Binder design against NADH-quinone oxidoreductase subunit E, one mutant at a time

The target is NADH-quinone oxidoreductase subunit E from Candidatus Tectomicrobia.

Target sequence: MAVELSRESREQIEQLIERYPTRRAVMLPALHIVTKEFQLLDDDVCQAVADVLQLPMVDVKGVATFYDMFPTEPRGKHQLLVCINLPCALNGGRRVLRYLEGKLGIQAGETTPDGRCTLKGLECLAACDRAPMMYVNEDLHGELTEDKLDQLLGGLT

Starting binder sequence: GLSMRKALRKLREVINKLDKEVGLKIARFQSKKSQKKYGVILKDKNGNKVVAILIDENGHFDVHAEEDAPLSKEEIKKIFKIVEEMN

Structure prediction before any mutation:
């Protein structure tokens, strides 16, 4: 059975379409709106967004999967996204990833058994001089040390 | 590869133009090897994320507003025109 967006979500997306030069321009706001309504942006949800935007579902799915902030696969309560692109890797990003793997008892790409944390490597070419860096959910943390990592993990609920 | 290097240079050119003409700075940069794309999220002077720009290996831009961007209609038109002219 196809997924239908709530009337509220559909109307919000339709209002945004009027503000911008193209329907494609509102792809990100539309995905944010439906993320608030749904826990997982599976193919059915992406198809529903595509129908409202009158765009191919593959284009919607492509944008949703390009950015790591959208839940296109099941994920833990908290997202730990460690930057491991080459410049960040040269400044300790992979060491941070390995430390977290050991601390959480999982490998990158996995979610802890209790469902609290998902750990992923992020392919980001940050122009930030604060490497090594990690997103904890939407918050960026730089100059990471084991002590900071322990504090960040200890603060998660 | 060489086409992704050209795409990155083209992306940096549009970012520089948006900085000079609109005052936008990089908030986040991302690449995705599986999609052969680069992406950037730009912020205004107050730190608000306002627009995202993706570029593929063929040099084609895809431009999206960010959630709740505090942009006037005039700012929206200017940003999209700059990117489209470089597309």
């Amino acid at each position: 059975m196809a997924v239908e967006l709530s009337r509220e979500s559909r109307e919000q997306i339709e209002q945004l379409i009027e503000r911008y030069p193209t329907r494609r321009a509102v792809m990100l706001p539309a995905l944010h709106i439906v993320t608030k309504e749904f826990q997982l942006l599976d193919d059915d949800v992406c198809q529903a967004v595509a129908d409202v935007l009158q765009l191919p579902m593959v284009d919607v799915k492509g944008v949703a999967t390009f950015y790591d902030m959208f839940p296109t696969e099941p994920r833990g309560k908290h997202q730990l996204l460690v930057c491991i692109n080459l410049p960040c890797a040269l400044n300790g990003g992979r060491r941070v990833l390995r430390y977290l793997e050991g601390k959480l008892g999982i490998q990158a790409g996995e979610t802890t058994p209790d469902g609290r944390c998902t750990l992923k490597g992020l392919e980001c070419l940050a122009a930030c001089d604060r490497a090594p860096m990690m997103y904890v959910n939407e918050d960026l943390h730089g100059e990471l040390t084991e002590d900071k990592l322990d504090q960040l993990l200890g603060g998660l609920t | 590869g060489l086409s992704m290097r050209k795409a990155l240079r083209k992306l940096r050119e549009v970012i520089n133009k948006l900085d000079k003409e609109v005052g936008l700075k990089i908030a986040r940069f991302q690449s995705k090897k599986s999609q052969k794309k680069y992406g950037v999220i730009l912020k205004d002077k107050n730190g608000n994320k306002v627009v995202a720009i993706l570029i593929d290996e063929n040099g084609h831009f895809d431009v999206h507003a960010e959630e709740d961007a505090p942009l006037s209609k005039e700012e929206i038109k200017k940003i999209f025109k700059i990117v489209e002219e470089m597309n």

Every structure described here is computed, and so is every gain, loss or absence of change; none of it has been measured.

1. Q: With A52G plus I76S in the binder, is binding to the target tightened or loosened? A: Seemingly neither; the mutant is predicted to bind about as well as the parent sequence, which stays as it is. Binder residue 52, on the third strand, has only slight contact with the target's L28 and Y67, with alanine or glycine alike. Residue 76, on the second helix, changes more: I76 packs against target Y20 and P21, while S76 keeps only Y20. The binder's K32 also gains a side-chain hydrogen bond to the backbone of target T65. Perhaps the greasy contact with P21 counts for little, though the pairing leaves that open.

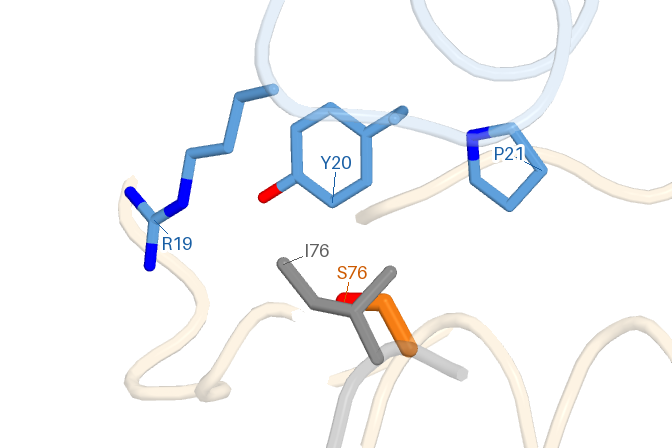
Close-up of I76S in the binder, with the old side chain in gray, the new one in orange and the target's R19, Y20 and P21 in blue. In every panel, a dashed line is a polar contact in that particular model; a bond that most other predictions lack is treated as absent in the text.

2. Q: Classify the effect of Q30M plus D62A on interface affinity: enhancing, neutral, or detrimental? A: Detrimental, according to the prediction, so the parent sequence is kept. On the binder's first strand, Q30 lies against target F66 and hydrogen-bonds to its backbone and to target D68. M30 still packs on F66, and on Y67 too, but both hydrogen bonds are gone. On the fourth strand, D62 forms a salt bridge with target R24, and A62 has no lasting contact. Elsewhere, Q35 loses its hydrogen bonds to target G62 and T65. The likely reason is that two polar partners on the target go unanswered, but the mutant cannot say which mutation costs more.

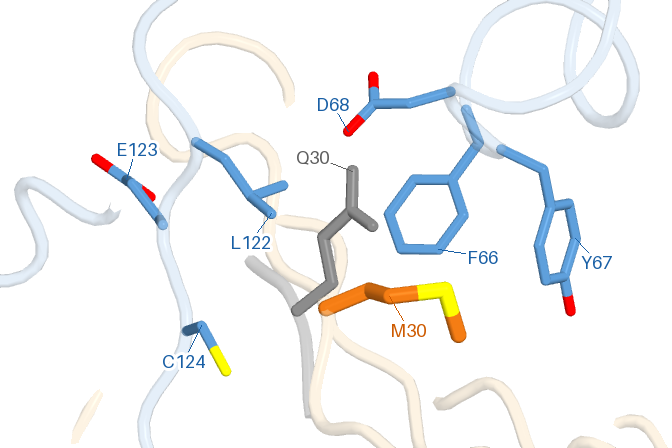
Close-up of Q30M in the binder, with the target's F66, Y67, D68, L122, E123 and C124.

3. Q: I'd welcome your opinion on whether F29Y plus K32R pushes the affinity of the binder up or down. A: Neither direction, it seems; the predicted change is negligible and the parent sequence carries on. Both residues sit on the binder's first strand. F29 packs on target L125, and Y29 does the same while also reaching A126. K32 packs on target F66 and pairs with the acidic D68; R32 keeps both contacts and adds side-chain hydrogen bonds to the backbone of T65 and F66. Since lysine and arginine are both positively charged, either can probably satisfy D68. Why the extra contacts bring no predicted gain is not clear from the model.

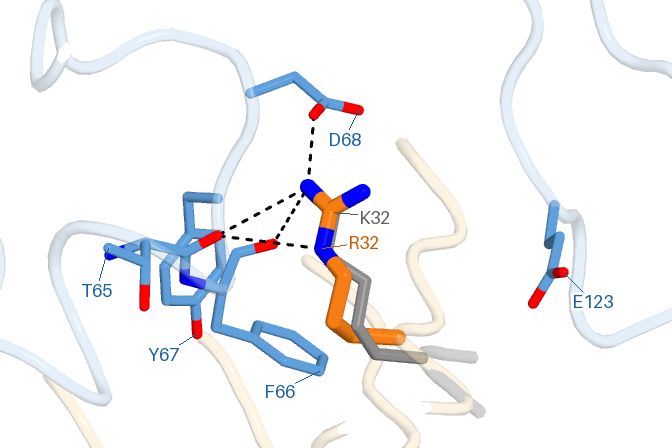
Close-up of K32R in the binder, with the target's T65, F66, Y67, D68 and E123.

4. Q: With K33R in the binder, is binding to the target tightened or loosened? A: Seemingly neither, as far as the prediction can tell, and the parent sequence is unchanged. Residue 33 sits in the loop after the binder's first strand, beside target E123. K33 packs on E123 and hydrogen-bonds to it through its own backbone. R33 still packs there, but it exchanges the backbone hydrogen bond for a salt bridge. One contact may simply make up for the other.

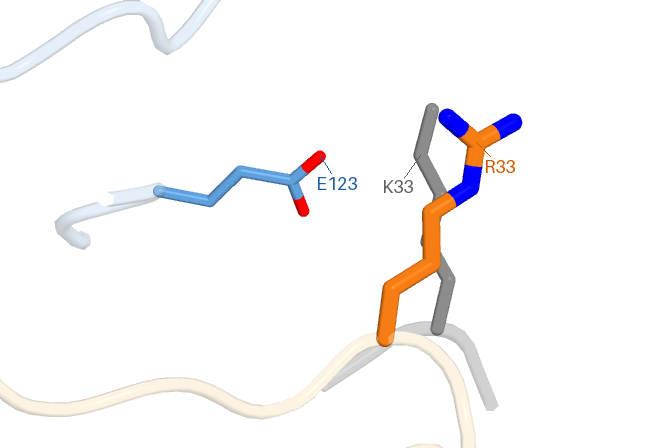
Close-up of K33R in the binder, with the target's E123.

5. Q: Classify the effect of K32R plus E66R on interface affinity: enhancing, neutral, or detrimental? A: Neutral, by the model's estimate, so the parent sequence remains. R32 again packs on target F66, pairs with D68 and hydrogen-bonds to the backbone of T65 and F66. Residue 66, in the loop after the binder's fourth strand, reverses its charge, yet E66 touches target L28, P29, H32 and M69 only lightly, and R66 does much the same without P29. The binder's H64 loses its packing on target M27. With so little contact at residue 66, its charge probably matters little here.

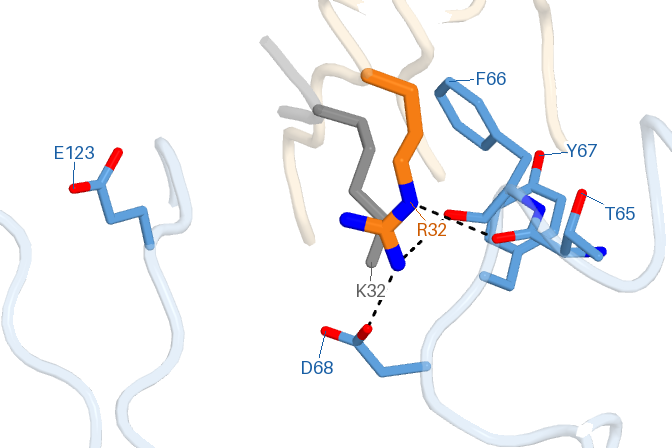
Close-up of K32R in the mutant that also carries E66R, with the target's T65, F66, Y67, D68 and E123.

6. Q: I'd welcome your opinion on whether F29V plus G39S pushes the affinity of the binder up or down. A: Neither direction, it seems, in the prediction, and the parent sequence stands. V29 is smaller than F29 but still packs on target L125, also touches A126, and pairs backbone to backbone with L125. On the second strand, G39 hardly meets target F66, whereas S39 packs on F66 and Y67 and hydrogen-bonds to Y67. Against that, the binder's I41 and L54 lose their packing on Y67, and Q35 loses its hydrogen bond to the backbone of G62. Gains and losses may roughly cancel.

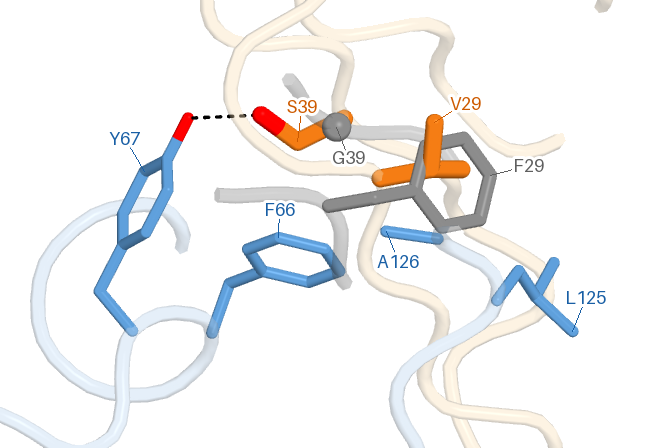
Close-up of F29V and G39S in the binder, with the target's F66, Y67, L125 and A126.

7. Q: With I76T in the binder, is binding to the target tightened or loosened? A: Seemingly neither; predicted affinity stays level, and the parent sequence is retained. I76, on the second helix, packs on target Y20 and P21. T76 is smaller and more polar, and it keeps Y20 but not P21. The backbone hydrogen bond from the binder's L71 to target R19 disappears as well. This mutation stands alone, so the result suggests that contact with P21 from this position is dispensable.

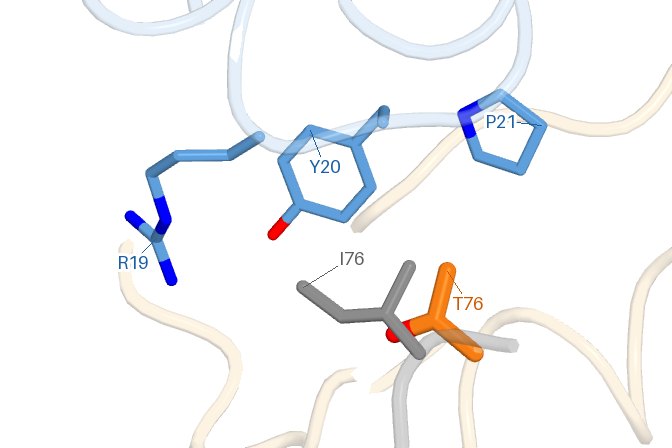
Close-up of I76T in the binder, with the target's R19, Y20 and P21.

8. Q: Classify the effect of K33R plus E67Y on interface affinity: enhancing, neutral, or detrimental? A: Neutral, so far as the computation shows, and the parent sequence does not move. In this mutant R33 only grazes target E123, without the backbone hydrogen bond of K33. Residue 67 lies in the loop after the fourth strand, where E67 packs on target H32 and forms a salt bridge with K36. Y67 gives up the charge but spreads over target P29, H32, I33 and K36, with a hydrogen bond to K36. The larger aromatic surface may compensate for the lost salt bridge.

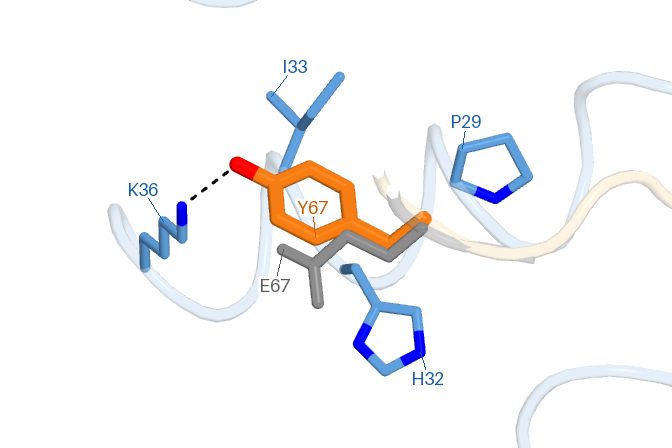
Close-up of E67Y in the binder, with the target's P29, H32, I33 and K36.

9. Q: I'd welcome your opinion on whether K33R plus L71I pushes the affinity of the binder up or down. A: Neither direction, it seems, on the predicted numbers, and the parent sequence is kept. Here R33 holds on to everything K33 has: packing on target E123 and a backbone hydrogen bond to it. L71, in the loop before the second helix, offers a backbone hydrogen bond to target R19, while I71 only brushes that residue. Leucine and isoleucine are alike in size and greasiness, so a small effect is unsurprising.

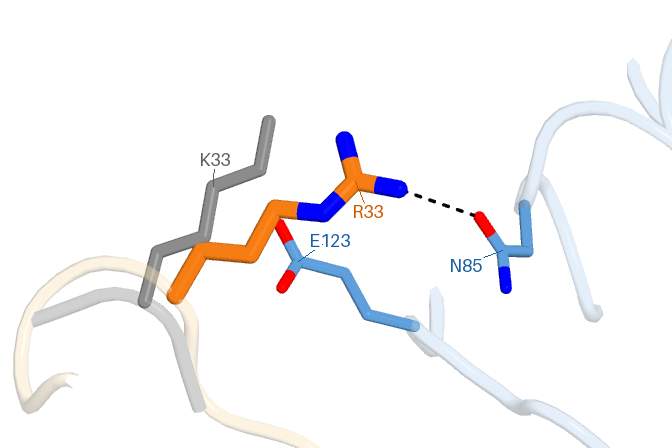
Close-up of K33R in the mutant that also carries L71I, with the target's N85 and E123.

10. Q: With S31N in the binder, is binding to the target tightened or loosened? A: Tightened, by the look of it; the prediction improves plainly, and N31 becomes part of the parent sequence. Residue 31 is on the first strand. S31 has only faint contact with target F66, E123 and C124, but N31 packs on E123 and hydrogen-bonds to it. The binder's H64 stops packing on target V63, evidently without cancelling the gain. Asparagine is larger than serine and still polar, which probably helps it engage E123.

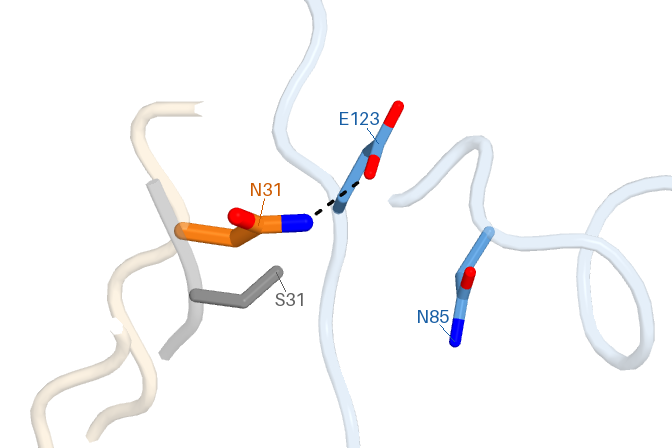
Close-up of S31N in the binder, with the target's N85 and E123.

11. Q: Classify the effect of L54F plus A65V on interface affinity: enhancing, neutral, or detrimental? A: Detrimental, and by a large margin in the prediction, so the parent sequence with N31 stays. Before the change, L54 on the third strand packs on target F66 and Y67, and A65 on the fourth packs on Y20 while pairing backbone to backbone with A25. For the mutant, the model settles on no dependable placement, so its new contacts cannot be read. Both replacements are bulkier, and crowding is a possible cause, but nothing here separates the two.

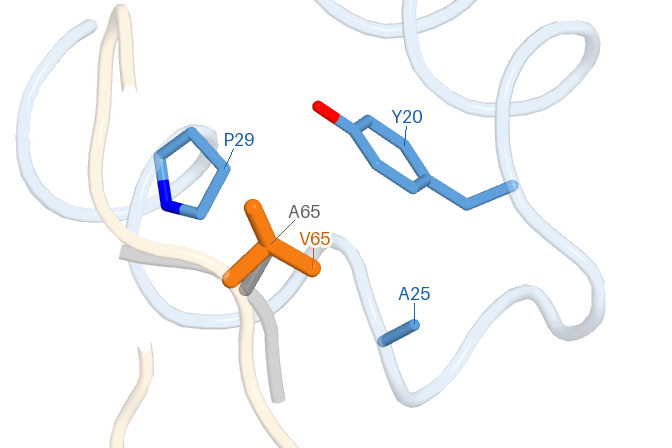
Close-up of A65V in the binder, with the target's Y20, A25 and P29.

12. Q: I'd welcome your opinion on whether Q30E pushes the affinity of the binder up or down. A: Down, the model predicts, and the parent sequence keeps Q30. In this parent, Q30 packs on target F66, Y67 and D68 and hydrogen-bonds to D68. E30 still covers F66 and Y67, but the hydrogen bond is gone and its negative charge now sits near the negative D68. The binder's E66 also loses a hydrogen bond to target H32, while H64 regains V63. Repulsion between like charges is a reasonable explanation in this setting.

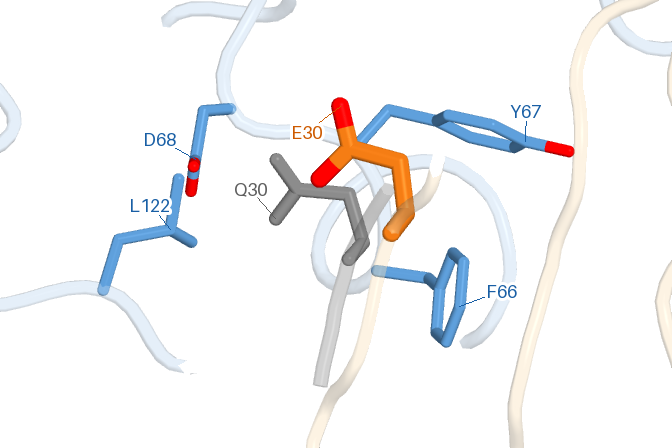
Close-up of Q30E in the binder, with the target's F66, Y67, D68 and L122.

13. Q: With R28K in the binder, is binding to the target tightened or loosened? A: Loosened, by the look of it; the mutant is predicted to be worse, and R28 stays in the parent sequence. At the start of the first strand, R28 packs on target Y135 and forms a salt bridge with E138. K28 keeps the aromatic contact but not the salt bridge, even though its charge is also positive. Nearby, the binder's K32 loses its salt bridge with target D68. Fewer charge pairs probably account for the loss.

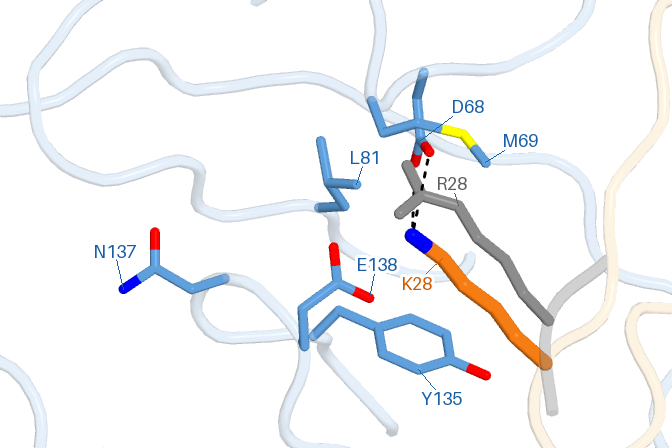
Close-up of R28K in the binder, with the target's D68, M69, L81, Y135, N137 and E138.

14. Q: Classify the effect of A65E on interface affinity: enhancing, neutral, or detrimental? A: Detrimental, with a large predicted drop, so A65 is retained in the parent sequence. This fourth-strand alanine packs on target Y20 and pairs backbone to backbone with A25. Once glutamate replaces it, the model finds no trustworthy arrangement of the two proteins, and there are no new contacts to interpret. Glutamate is both larger and charged, and a spot filled by a small alanine probably has no room for it.

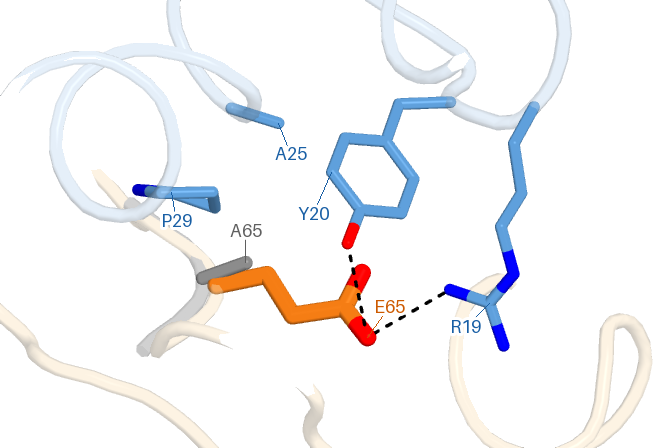
Close-up of A65E in the binder, with the target's R19, Y20, A25 and P29.

15. Q: I'd welcome your opinion on whether N31Y plus E67D pushes the affinity of the binder up or down. A: Up, according to the prediction, and both mutations enter the parent sequence. N31 hydrogen-bonds to target E123 and packs on it; Y31 still packs there and now pairs with it backbone to backbone. The neighboring F29 gains a similar backbone pairing with target L125. In the loop, D67 keeps E67's packing on target H32 but loses the salt bridge with K36. The added strand-like pairing may help, though the gain belongs to the pair of mutations, not to either one.

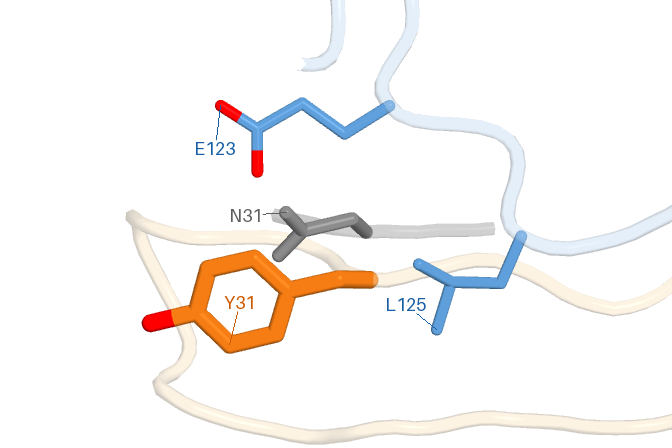
Close-up of N31Y in the binder, with the target's E123 and L125.

16. Q: With D67S in the binder, is binding to the target tightened or loosened? A: Seemingly neither; the predicted affinity holds steady, and the parent sequence keeps D67. D67 packs on target H32, while S67 gives that up for slight contact with Y20 and P29. Removing the negative charge makes no visible difference to the prediction, so this loop position probably contributes little through its side chain.

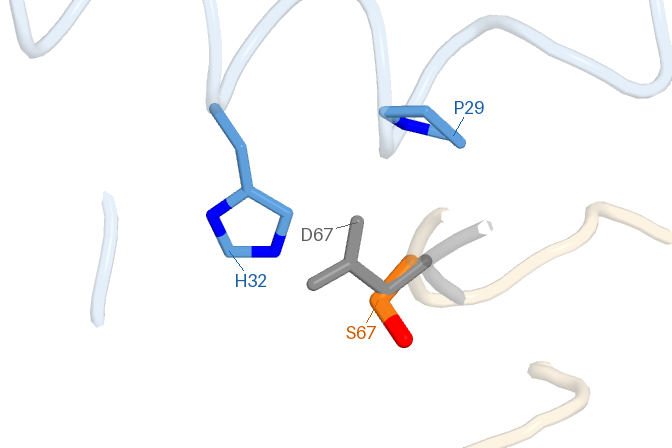
Close-up of D67S in the binder, with the target's P29 and H32.

17. Q: Classify the effect of A69I on interface affinity: enhancing, neutral, or detrimental? A: Neutral, in the model's view, and A69 stays in the parent sequence. Residue 69 belongs to the same loop, where alanine comes only slightly near target R19 and Y20. I69 shows a hydrogen bond to R19, but from its backbone, not from the new side chain. A greasy side chain that finds no greasy partner would be expected to add little.

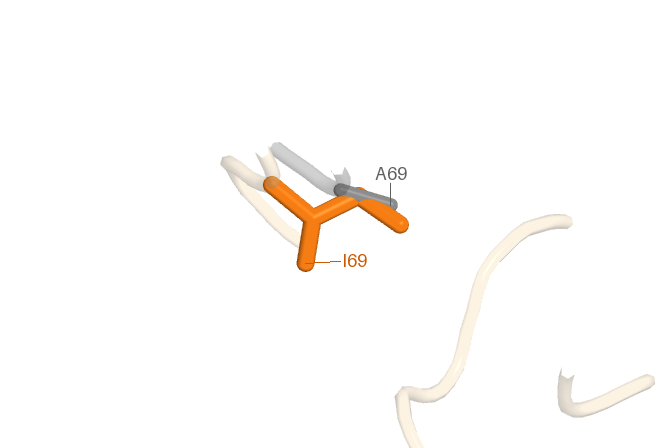
Close-up of A69I in the binder, where no target residue lies close enough to be drawn.

18. Q: I'd welcome your opinion on whether F29M plus Q30E pushes the affinity of the binder up or down. A: Up, the model predicts, and both mutations join the parent sequence. M29 keeps the packing and backbone pairing with target L125, losing only A126. E30 still packs on target F66, but it trades Q30's hydrogen bond to D68 for a nearby like charge. That same exchange accompanies a predicted loss when Q30E is made alone beside N31. Here Y31 is present, M29 arrives too, and the binder's R28 forms a salt bridge with D68, which may soften the repulsion. The contacts do not settle which of these differences matters.

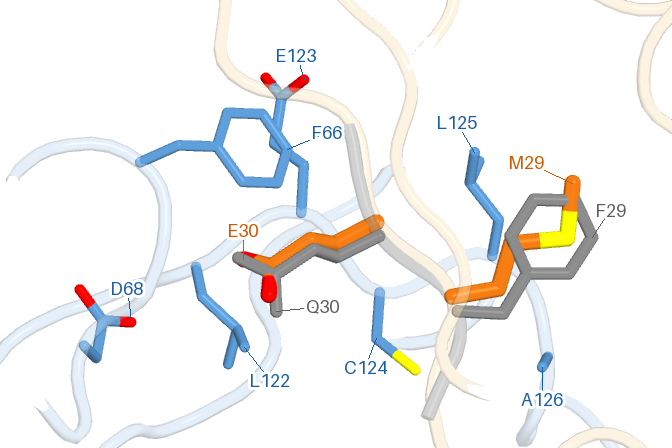
Close-up of F29M and Q30E in the binder, with the target's F66, D68, L122, E123, C124, L125 and A126.

This mutant is the best design overall, and it is predicted to bind far better than the starting sequence. It differs from the start by F29M, Q30E, S31Y and E67D.

Final binder sequence: GLSMRKALRKLREVINKLDKEVGLKIARMEYKKSQKKYGVILKDKNGNKVVAILIDENGHFDVHAEDDAPLSKEEIKKIFKIVEEMN

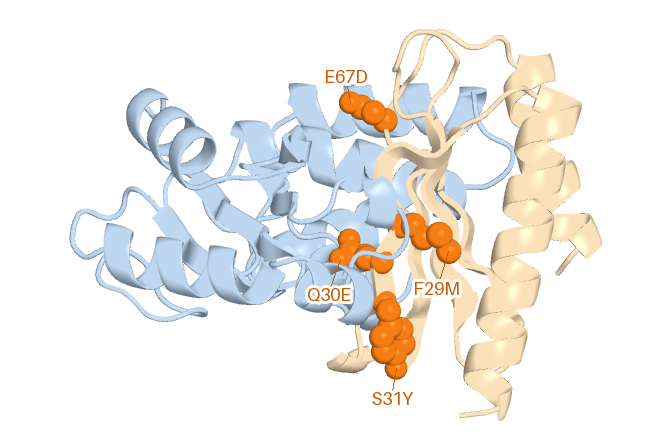
The whole final complex, with the target in pale blue, the binder in pale orange and the side chains that differ from the start as orange spheres.

Q: What, then, does this target want from a binder? A: Above all, the predictions favor a first strand that runs along target residues F66 to D68 and E123 to L125. At position 31 they favor a side chain larger than serine that engages E123: asparagine helps by itself, and tyrosine helps further in company with E67D. Position 29 suits a hydrophobic residue against L125. Phenylalanine, tyrosine and valine all appear workable there, and methionine belongs to the best design, though none of these replacements is tested alone.

Charge needs matching. Arginine is favored at position 28, where lysine alone is predicted to weaken binding. Position 32 wants a positive charge near D68, and lysine and arginine look interchangeable. An acid at position 62 can pair with R24, but its removal is tested only alongside Q30M, so its own worth is uncertain. Position 30 depends on its surroundings: glutamate looks harmful in one setting and acceptable in another, so it is best judged together with its neighbors.

On the fourth strand, position 65 should stay small. Glutamate there is predicted to be severely damaging, and valine is part of another severe loss, shared with L54F. Keeping L54 against F66 and Y67 is therefore prudent, not proven.

Other positions look forgiving. Residue 33 accepts arginine, residue 76 accepts threonine, and the loop at 67 and 69 tolerates varied side chains with little predicted effect. The main things to avoid are bulk or charge at position 65, the loss of arginine at 28, and the assumption that each added contact must bring added affinity.